Researcher: The target is the HicB family antitoxin of a toxin-antitoxin system from Bacillota.

Target sequence: MKDNVLEYKGYYTLIRYDAHARKLRGVINGIDDYVDFSSDQVENIEQEFHQAVDDYLEFCKEVGKEPCKVYKGVFNVRIQPKLHRELVRISEMNGETLNAVVEKALQNYVQSC

Starting binder: KFFIIVYVKDNKTYELIIGYKKRGNNLRVLILNKELKSKDPNSEKIYALEMPSDFSPSAEDIFAAFKKKGILQ

Modelled complex:
């Protein structure tokens, strides 16, 4: 398994090598704000990521901006119309919201992995 | 503390709030770029860049560095 993904305080990054600068680099992924970090030492890159996240969060607090969150539990999907109809039918039969039915299905899938 | 820069692009007015964090041999420059008179809460964006520790913190130098990185126009 190639594992170049780091996670900290709900943020993640993919570490890459920048051959031009001869440094390891990353950005905080999955948010609209931009935060980067780097290190020329492999042993320091994870700490640099943590510092970048902490600096970002501190600045957000100082300026009164809500930090972007990677996972808010909201995302757009596109599914087959037939499946959409079946999910709605199930929600009506069970007296549950469509959202609740979908979340149960996703939870079951995640648990089977 | 912060520095504040106001600039105009494409007939819109923006405010940059600029701060920095010094971490050993690294300096992180953080900006909040906000479109003034916008009612869209997503009009605000933060950019946080790592800079050399000897980087001058003048507002003009910060603005130029962010433009060089393609972050600002």
């Amino acid at each position: 398994m190639k594992d170049n993904v780091l996670e900290y305080k709900g943020y993640y990054t993919l570490i890459r090598y920048d051959a031009h600068a001869r440094k390891l680099r990353g950005v905080i992924n999955g948010i609209d704000d931009y935060v980067d970090f780097s290190s020329d030492q492999v042993e320091n890159i994870e700490q640099e990521f943590h510092q970048a996240v902490d600096d970002y969060l501190e600045f957000c607090k100082e300026v009164g901006k809500e930090p972007c969150k990677v996972y808010k539990g909201v995302f757009n999907v596109r599914i087959q119309p037939k499946l959409h109809r079946e999910l709605v039918r199930i929600s009506e039969m069970n007296g549950e919201t469509l959202n609740a039915v979908v979340e149960k299905a996703l939870q079951n899938y995640v648990q089977s992995c | 503390k912060f520095f504040i820069i106001v600039y105009v692009k494409d007939n819109k007015t923006y405010e940059l709030i600029i701060g920095y964090k010094k971490r050993g041999n690294n300096l992180r420059v953080l900006i909040l770029n906000k479109e003034l008179k916008s009612k869209d809460p997503n009009s605000e964006k933060i950019y946080a860049l790592e800079m050399p520790s000897d980087f001058s913190p003048s507002a003009e130098d910060i603005f130029a560095a962010f433009k060089k990185k393609g972050i600002l126009q």

Modeller: All structures and binding outcomes here are predictions, with no measurements behind them.

Researcher: The first step makes the binder substitutions p.Leu30Gln and p.Ile31Val. Leu30 rests on target Phe59, which Ile31 only grazes. What happens?

Modeller: Predicted affinity is lower, so the start remains the reference, the best design so far. The binder shifts, with Gln30 meeting target Val35 and Phe59, and Val31 pairing backbones with target Tyr34. These contacts don't explain the loss.

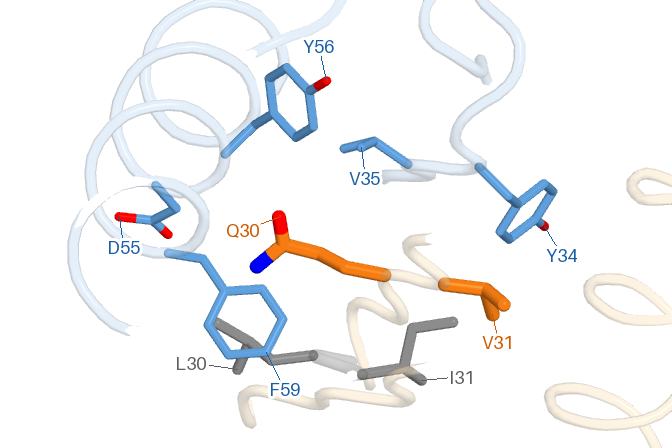
p.Leu30Gln and p.Ile31Val near target Tyr34 and Phe59, with old side chains gray, new ones orange and target residues blue. Here and below, any dashes link polar atoms that lie close in one sampled model; some don't hold up in repeat predictions, and the text doesn't count them.

Researcher: What about p.Leu49Lys with p.Glu50Arg? Leu49 touches target Tyr34; Glu50 hydrogen-bonds to target Asp36 and Ser38.

Modeller: The pair is predicted to be harmful. The binder moves and neither new residue keeps steady contact, suggesting that this end of its fourth strand comes loose.

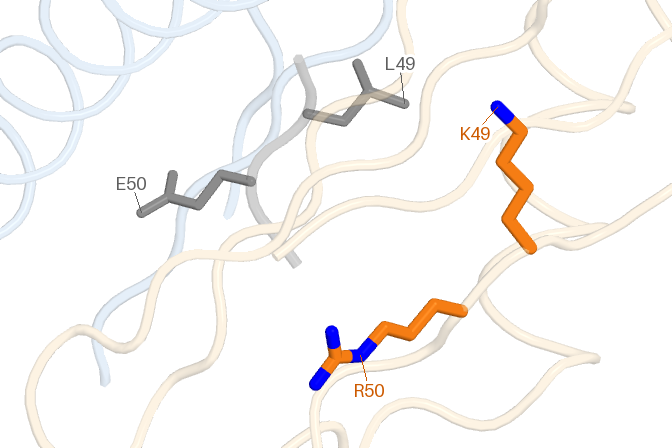
p.Leu49Lys and p.Glu50Arg, with no target residue close enough to draw.

Researcher: And p.Leu30Glu with p.Ile71Gln, where the old residues touch target Phe59 and Tyr34, respectively?

Modeller: Predicted affinity is far lower, and no reliable binding arrangement emerges. Glu30 may be repelled by target Asp55, while Gln71 may cover Tyr34 poorly.

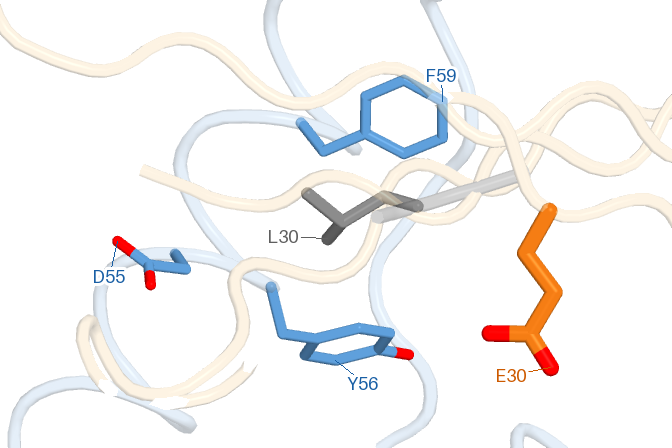
p.Leu30Glu overlaid on the reference pose, near target Asp55 and Phe59.

Researcher: Next are p.Gly19Ile and p.Ile46Phe. Gly19 grazes target Phe59. Ile46 nestles among target Asp33, Tyr56, Phe59, Cys60 and Lys65, and pairs backbones with Tyr34.

Modeller: This is predicted to be very harmful, leaving the binder's placement uncertain. Phenylalanine may overfill that pocket, though added bulk at 19 could also interfere.

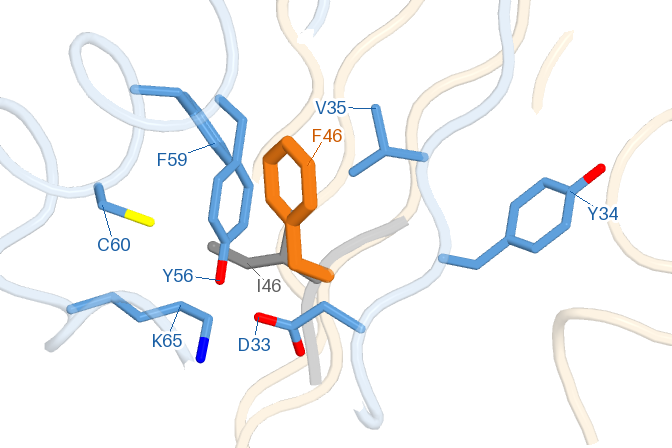
p.Ile46Phe amid target Tyr56, Phe59 and Cys60.

Researcher: How do p.Leu30Met and p.Tyr47Met fare? Leu30 contacts target Phe59, and Tyr47 lies against target Tyr34.

Modeller: They lower predicted affinity. In a shifted pose, Met30 reaches target Val35, Asp55, Tyr56 and Phe59, but Met47 loses Tyr34. Wider contact at 30 may not make up for the lost aromatic packing.

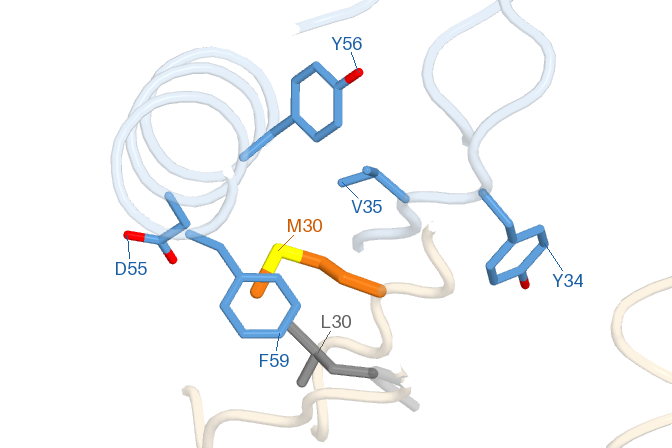
p.Leu30Met near target Val35, Tyr56 and Phe59, with the old binder superimposed.

Researcher: Take p.Ile46Ser and p.Ala48Tyr. Ile46 fills the pocket; Ala48 touches target Val35 and pairs backbones with target Tyr34 and Asp36.

Modeller: Predicted affinity is much lower, with no dependable complex. Serine probably leaves the pocket underfilled, and tyrosine may crowd the paired strands.

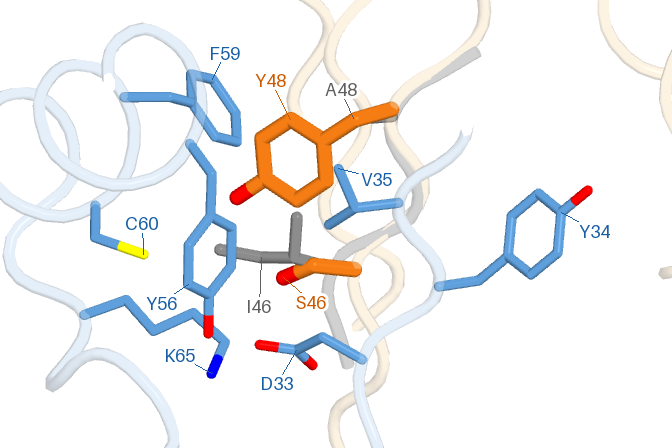
p.Ile46Ser and p.Ala48Tyr near target Tyr34, Val35 and Tyr56.

Researcher: What of p.Lys21Asn, with p.Ile46Lys in that pocket? Lys21 forms salt bridges with target Glu58 and Glu62.

Modeller: Together they are predicted to be strongly harmful, and the binder cannot be placed confidently. Burying a charge beside target Lys65 is a plausible cost, as is losing the bridges.

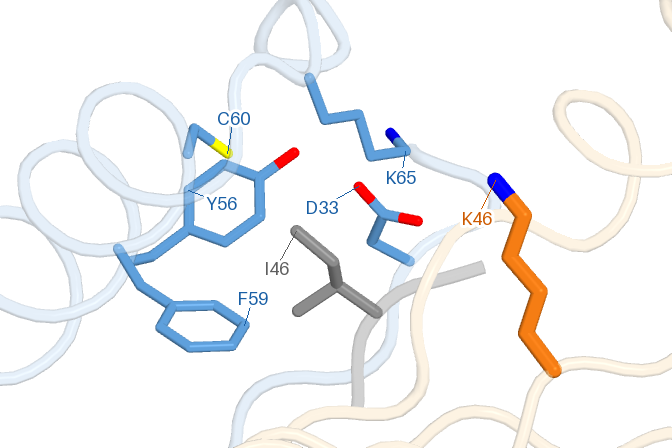
p.Ile46Lys overlaid on the reference pose, near target Phe59 and Lys65.

Researcher: And p.Arg23Phe with p.Lys45Ala? Arg23 hydrogen-bonds to target Gln51 and bridges to Asp55; Lys45 brushes target Asp32, Asp33 and Lys65.

Modeller: Predicted affinity ends up far lower. The binder repositions, Phe23 merely rests on Gln51, and Ala45 has no stable contact. Removing two positive charges near an acidic surface may be responsible.

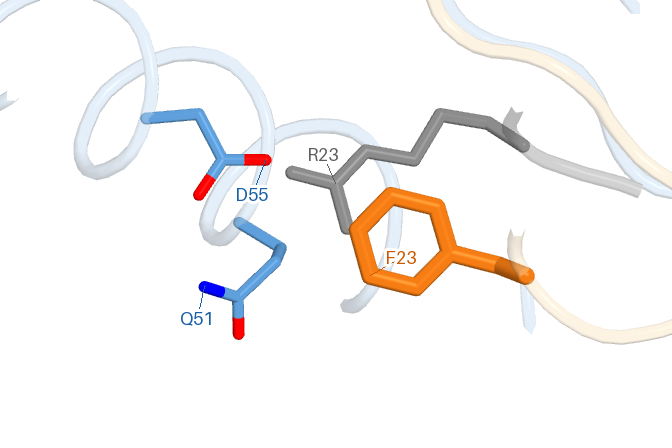
p.Arg23Phe near target Gln51 and Asp55, with the old binder superimposed.

Researcher: Next are p.Lys37Ser and p.Ala48Ile. Lys37 sits in a loop without steady target contact, and Ala48 touches target Val35.

Modeller: This step is predicted to be helpful and becomes the reference. Ile48 keeps the backbone pairing and Val35 contact while reaching target Tyr56; Ser37 remains unengaged. Fuller hydrophobic packing is the likely reason, though neither substitution is tested alone.

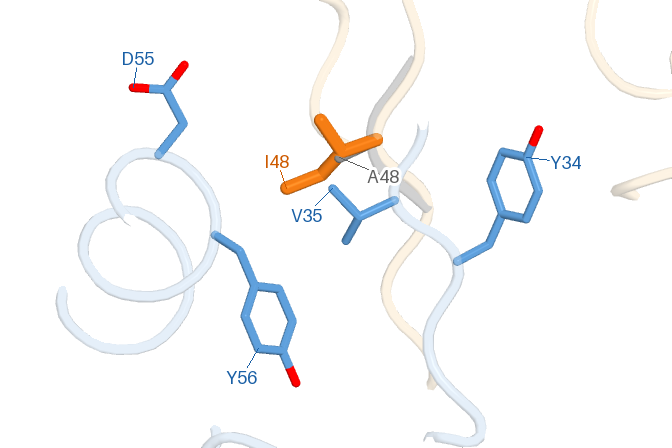
p.Ala48Ile near target Val35 and Tyr56.

Researcher: What about p.Arg23Lys and p.Ile46Leu? Arg23 now bridges to target Glu48 and touches Gln51, while Ile46 occupies its pocket.

Modeller: Predicted affinity is much lower. Lys23 keeps the bridge but loses Gln51, and Leu46 keeps its backbone bonds but loses target Phe59 and Cys60. The pocket seems to select for shape as well as hydrophobicity.

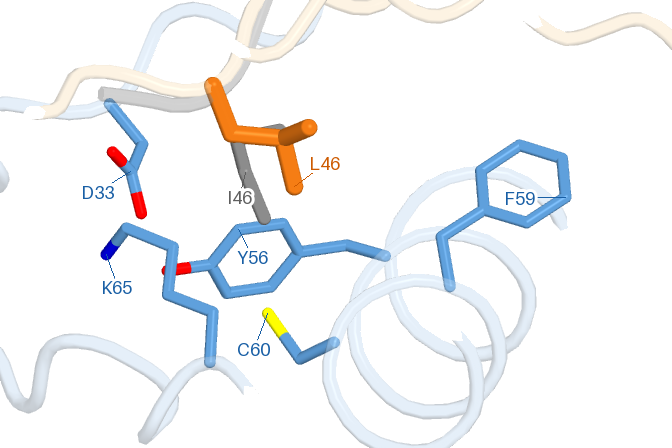
p.Ile46Leu near target Tyr56, Phe59 and Cys60.

Researcher: And p.Ile31Tyr with p.Leu32Ile? Ile31 skims target Phe59; Leu32 lies on target Phe59 and Val63.

Modeller: They are predicted to be harmful. Both new residues keep essentially the same contacts, so the cause is unclear.

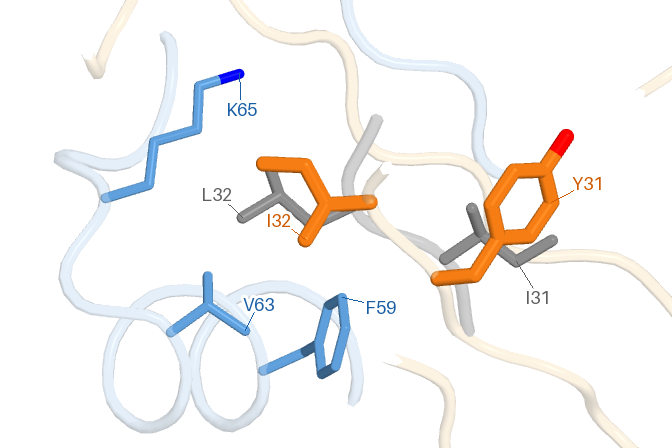
p.Ile31Tyr and p.Leu32Ile near target Phe59 and Val63.

Researcher: Consider p.Tyr47Lys and p.Ile48Val. Tyr47 touches target Tyr34, and Ile48 touches target Val35 and Tyr56.

Modeller: The result is far lower predicted affinity. The binder shifts and both positions disengage, backbone pairing at 48 included. Since even alanine supports that pairing, valine's smaller size alone seems insufficient, and losing Tyr47 may matter.

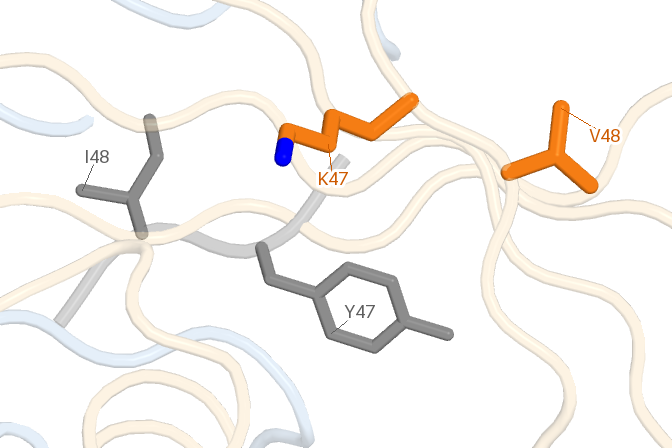
p.Tyr47Lys and p.Ile48Val, with no target residue near enough to show.

Researcher: How about p.Leu30Ile with p.Ile46Phe? Leu30 contacts target Asp55 and Phe59, beside the pocket holding Ile46.

Modeller: The combination is predicted to be very harmful, with no trustworthy pose. Both steps containing Phe46 end this way, which points to crowding in the pocket.

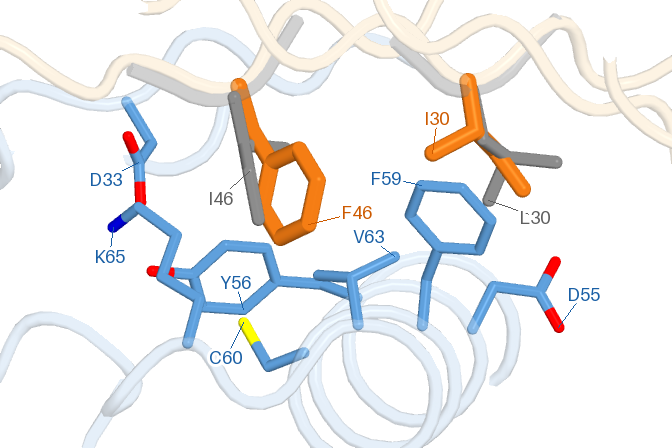
p.Leu30Ile and p.Ile46Phe near target Asp55, Tyr56 and Phe59.

Researcher: Then p.Leu32Ala and p.Glu44Lys? Leu32 touches target Phe59 and Val63; the loop residue Glu44 touches target Lys65.

Modeller: These are predicted to be harmless, with no real gain, so the reference stays. Ala32 keeps both contacts, while Lys44 meets Val63 and makes a backbone hydrogen bond to Lys65. Position 32 apparently needs little bulk here.

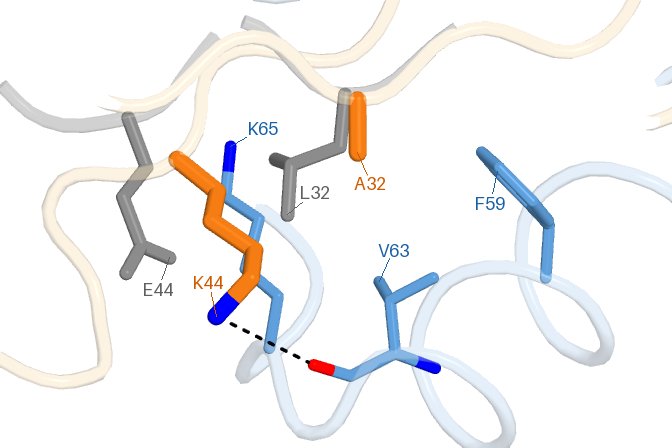
p.Leu32Ala and p.Glu44Lys near target Phe59, Val63 and Lys65.

Researcher: What follows from p.Arg23Leu and p.Lys69Arg? Arg23 contacts target Glu48 and Gln51; Lys69, on the binder's helix, has no steady partner.

Modeller: Predicted affinity is higher, and both enter the reference. Leu23 disengages, but Arg69 lies against target Tyr34 and forms a salt bridge with target Asp36. Its flat, charged guanidinium group suits both, plausibly outweighing the contacts lost at 23.

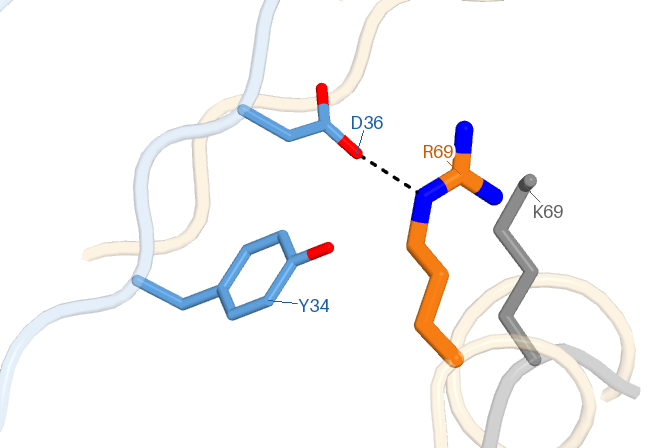
p.Lys69Arg near target Tyr34 and Asp36.

Researcher: And p.Thr13Glu with p.Leu30Ser? Thr13 lacks stable target contact; Leu30 touches target Asp55 and Phe59.

Modeller: Predicted affinity is about unchanged, and neither is kept. Glu13 stays unengaged and Ser30 retains Phe59. Binder Ile48 now reaches that ring too, perhaps compensating for the smaller side chain.

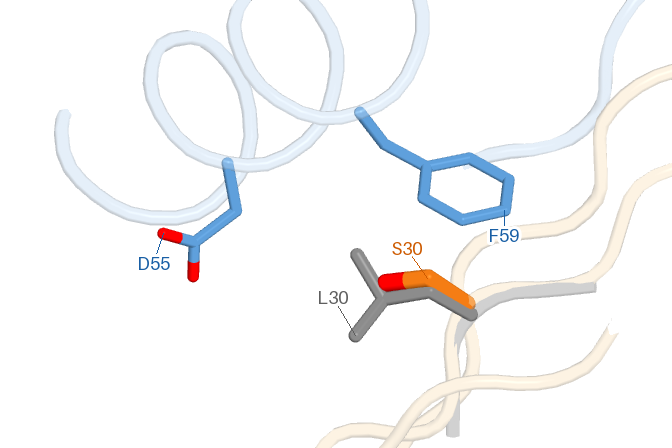
p.Leu30Ser near target Asp55 and Phe59.

Researcher: What about p.Leu30Asn, at that same site, with p.Ser37Lys, which reverts a loop residue lacking steady contact?

Modeller: This is predicted to be strongly harmful. Asn30 touches target Phe59 and Lys37 stays free, but the binder shifts and its Arg28 loses a hydrogen bond to target Asp36. With serine tolerated at 30, polarity alone is an unlikely explanation; asparagine's shape or the reversion may contribute.

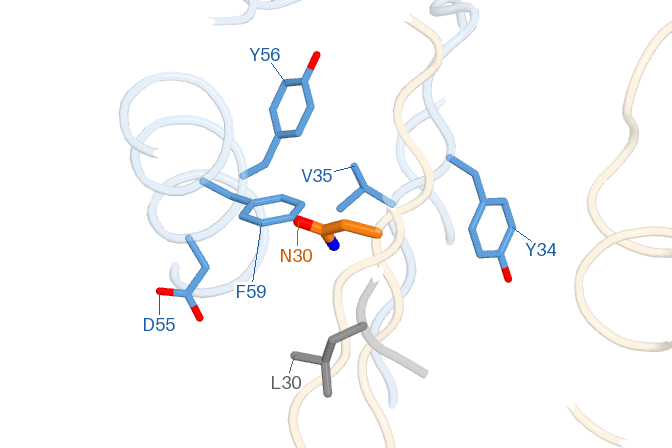
p.Leu30Asn near target Asp55 and Phe59, with the old binder superimposed.

Researcher: Which design is best overall?

Modeller: The one carrying p.Arg23Leu, p.Lys37Ser, p.Ala48Ile and p.Lys69Arg, whose predicted affinity is far higher than the start's.

Its sequence: KFFIIVYVKDNKTYELIIGYKKLGNNLRVLILNKELSSKDPNSEKIYILEMPSDFSPSAEDIFAAFKKRGILQ

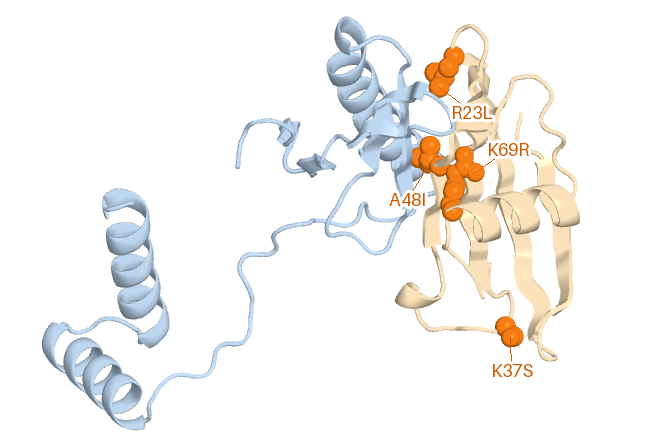
The final complex, with the target pale blue, the binder pale orange and changed side chains as orange spheres.

Researcher: What does this target want from a binder?

Modeller: The predictions favor a binder strand pairing with target Tyr34 and Asp36, with Ile46 in the pocket by target Tyr56, Phe59 and Cys60, and Ile48 against target Val35 and Tyr56. Binder Tyr47, Leu49, Ile71 and Arg69 surround target Tyr34. Polar contacts complete the interface: binder Glu50 with target Ser38, Arg69 with target Asp36, and Lys21 and Arg28 with target Asp55.

Binder leucines 30 and 32 cover target Phe59 and can give way to serine and alanine, respectively, in the pairs tried. Because substitutions come in pairs, individual blame is inferred, but the predictions argue against replacing Ile46 or Tyr47, putting an amide or acid at 30, or making 49 and 50 both basic.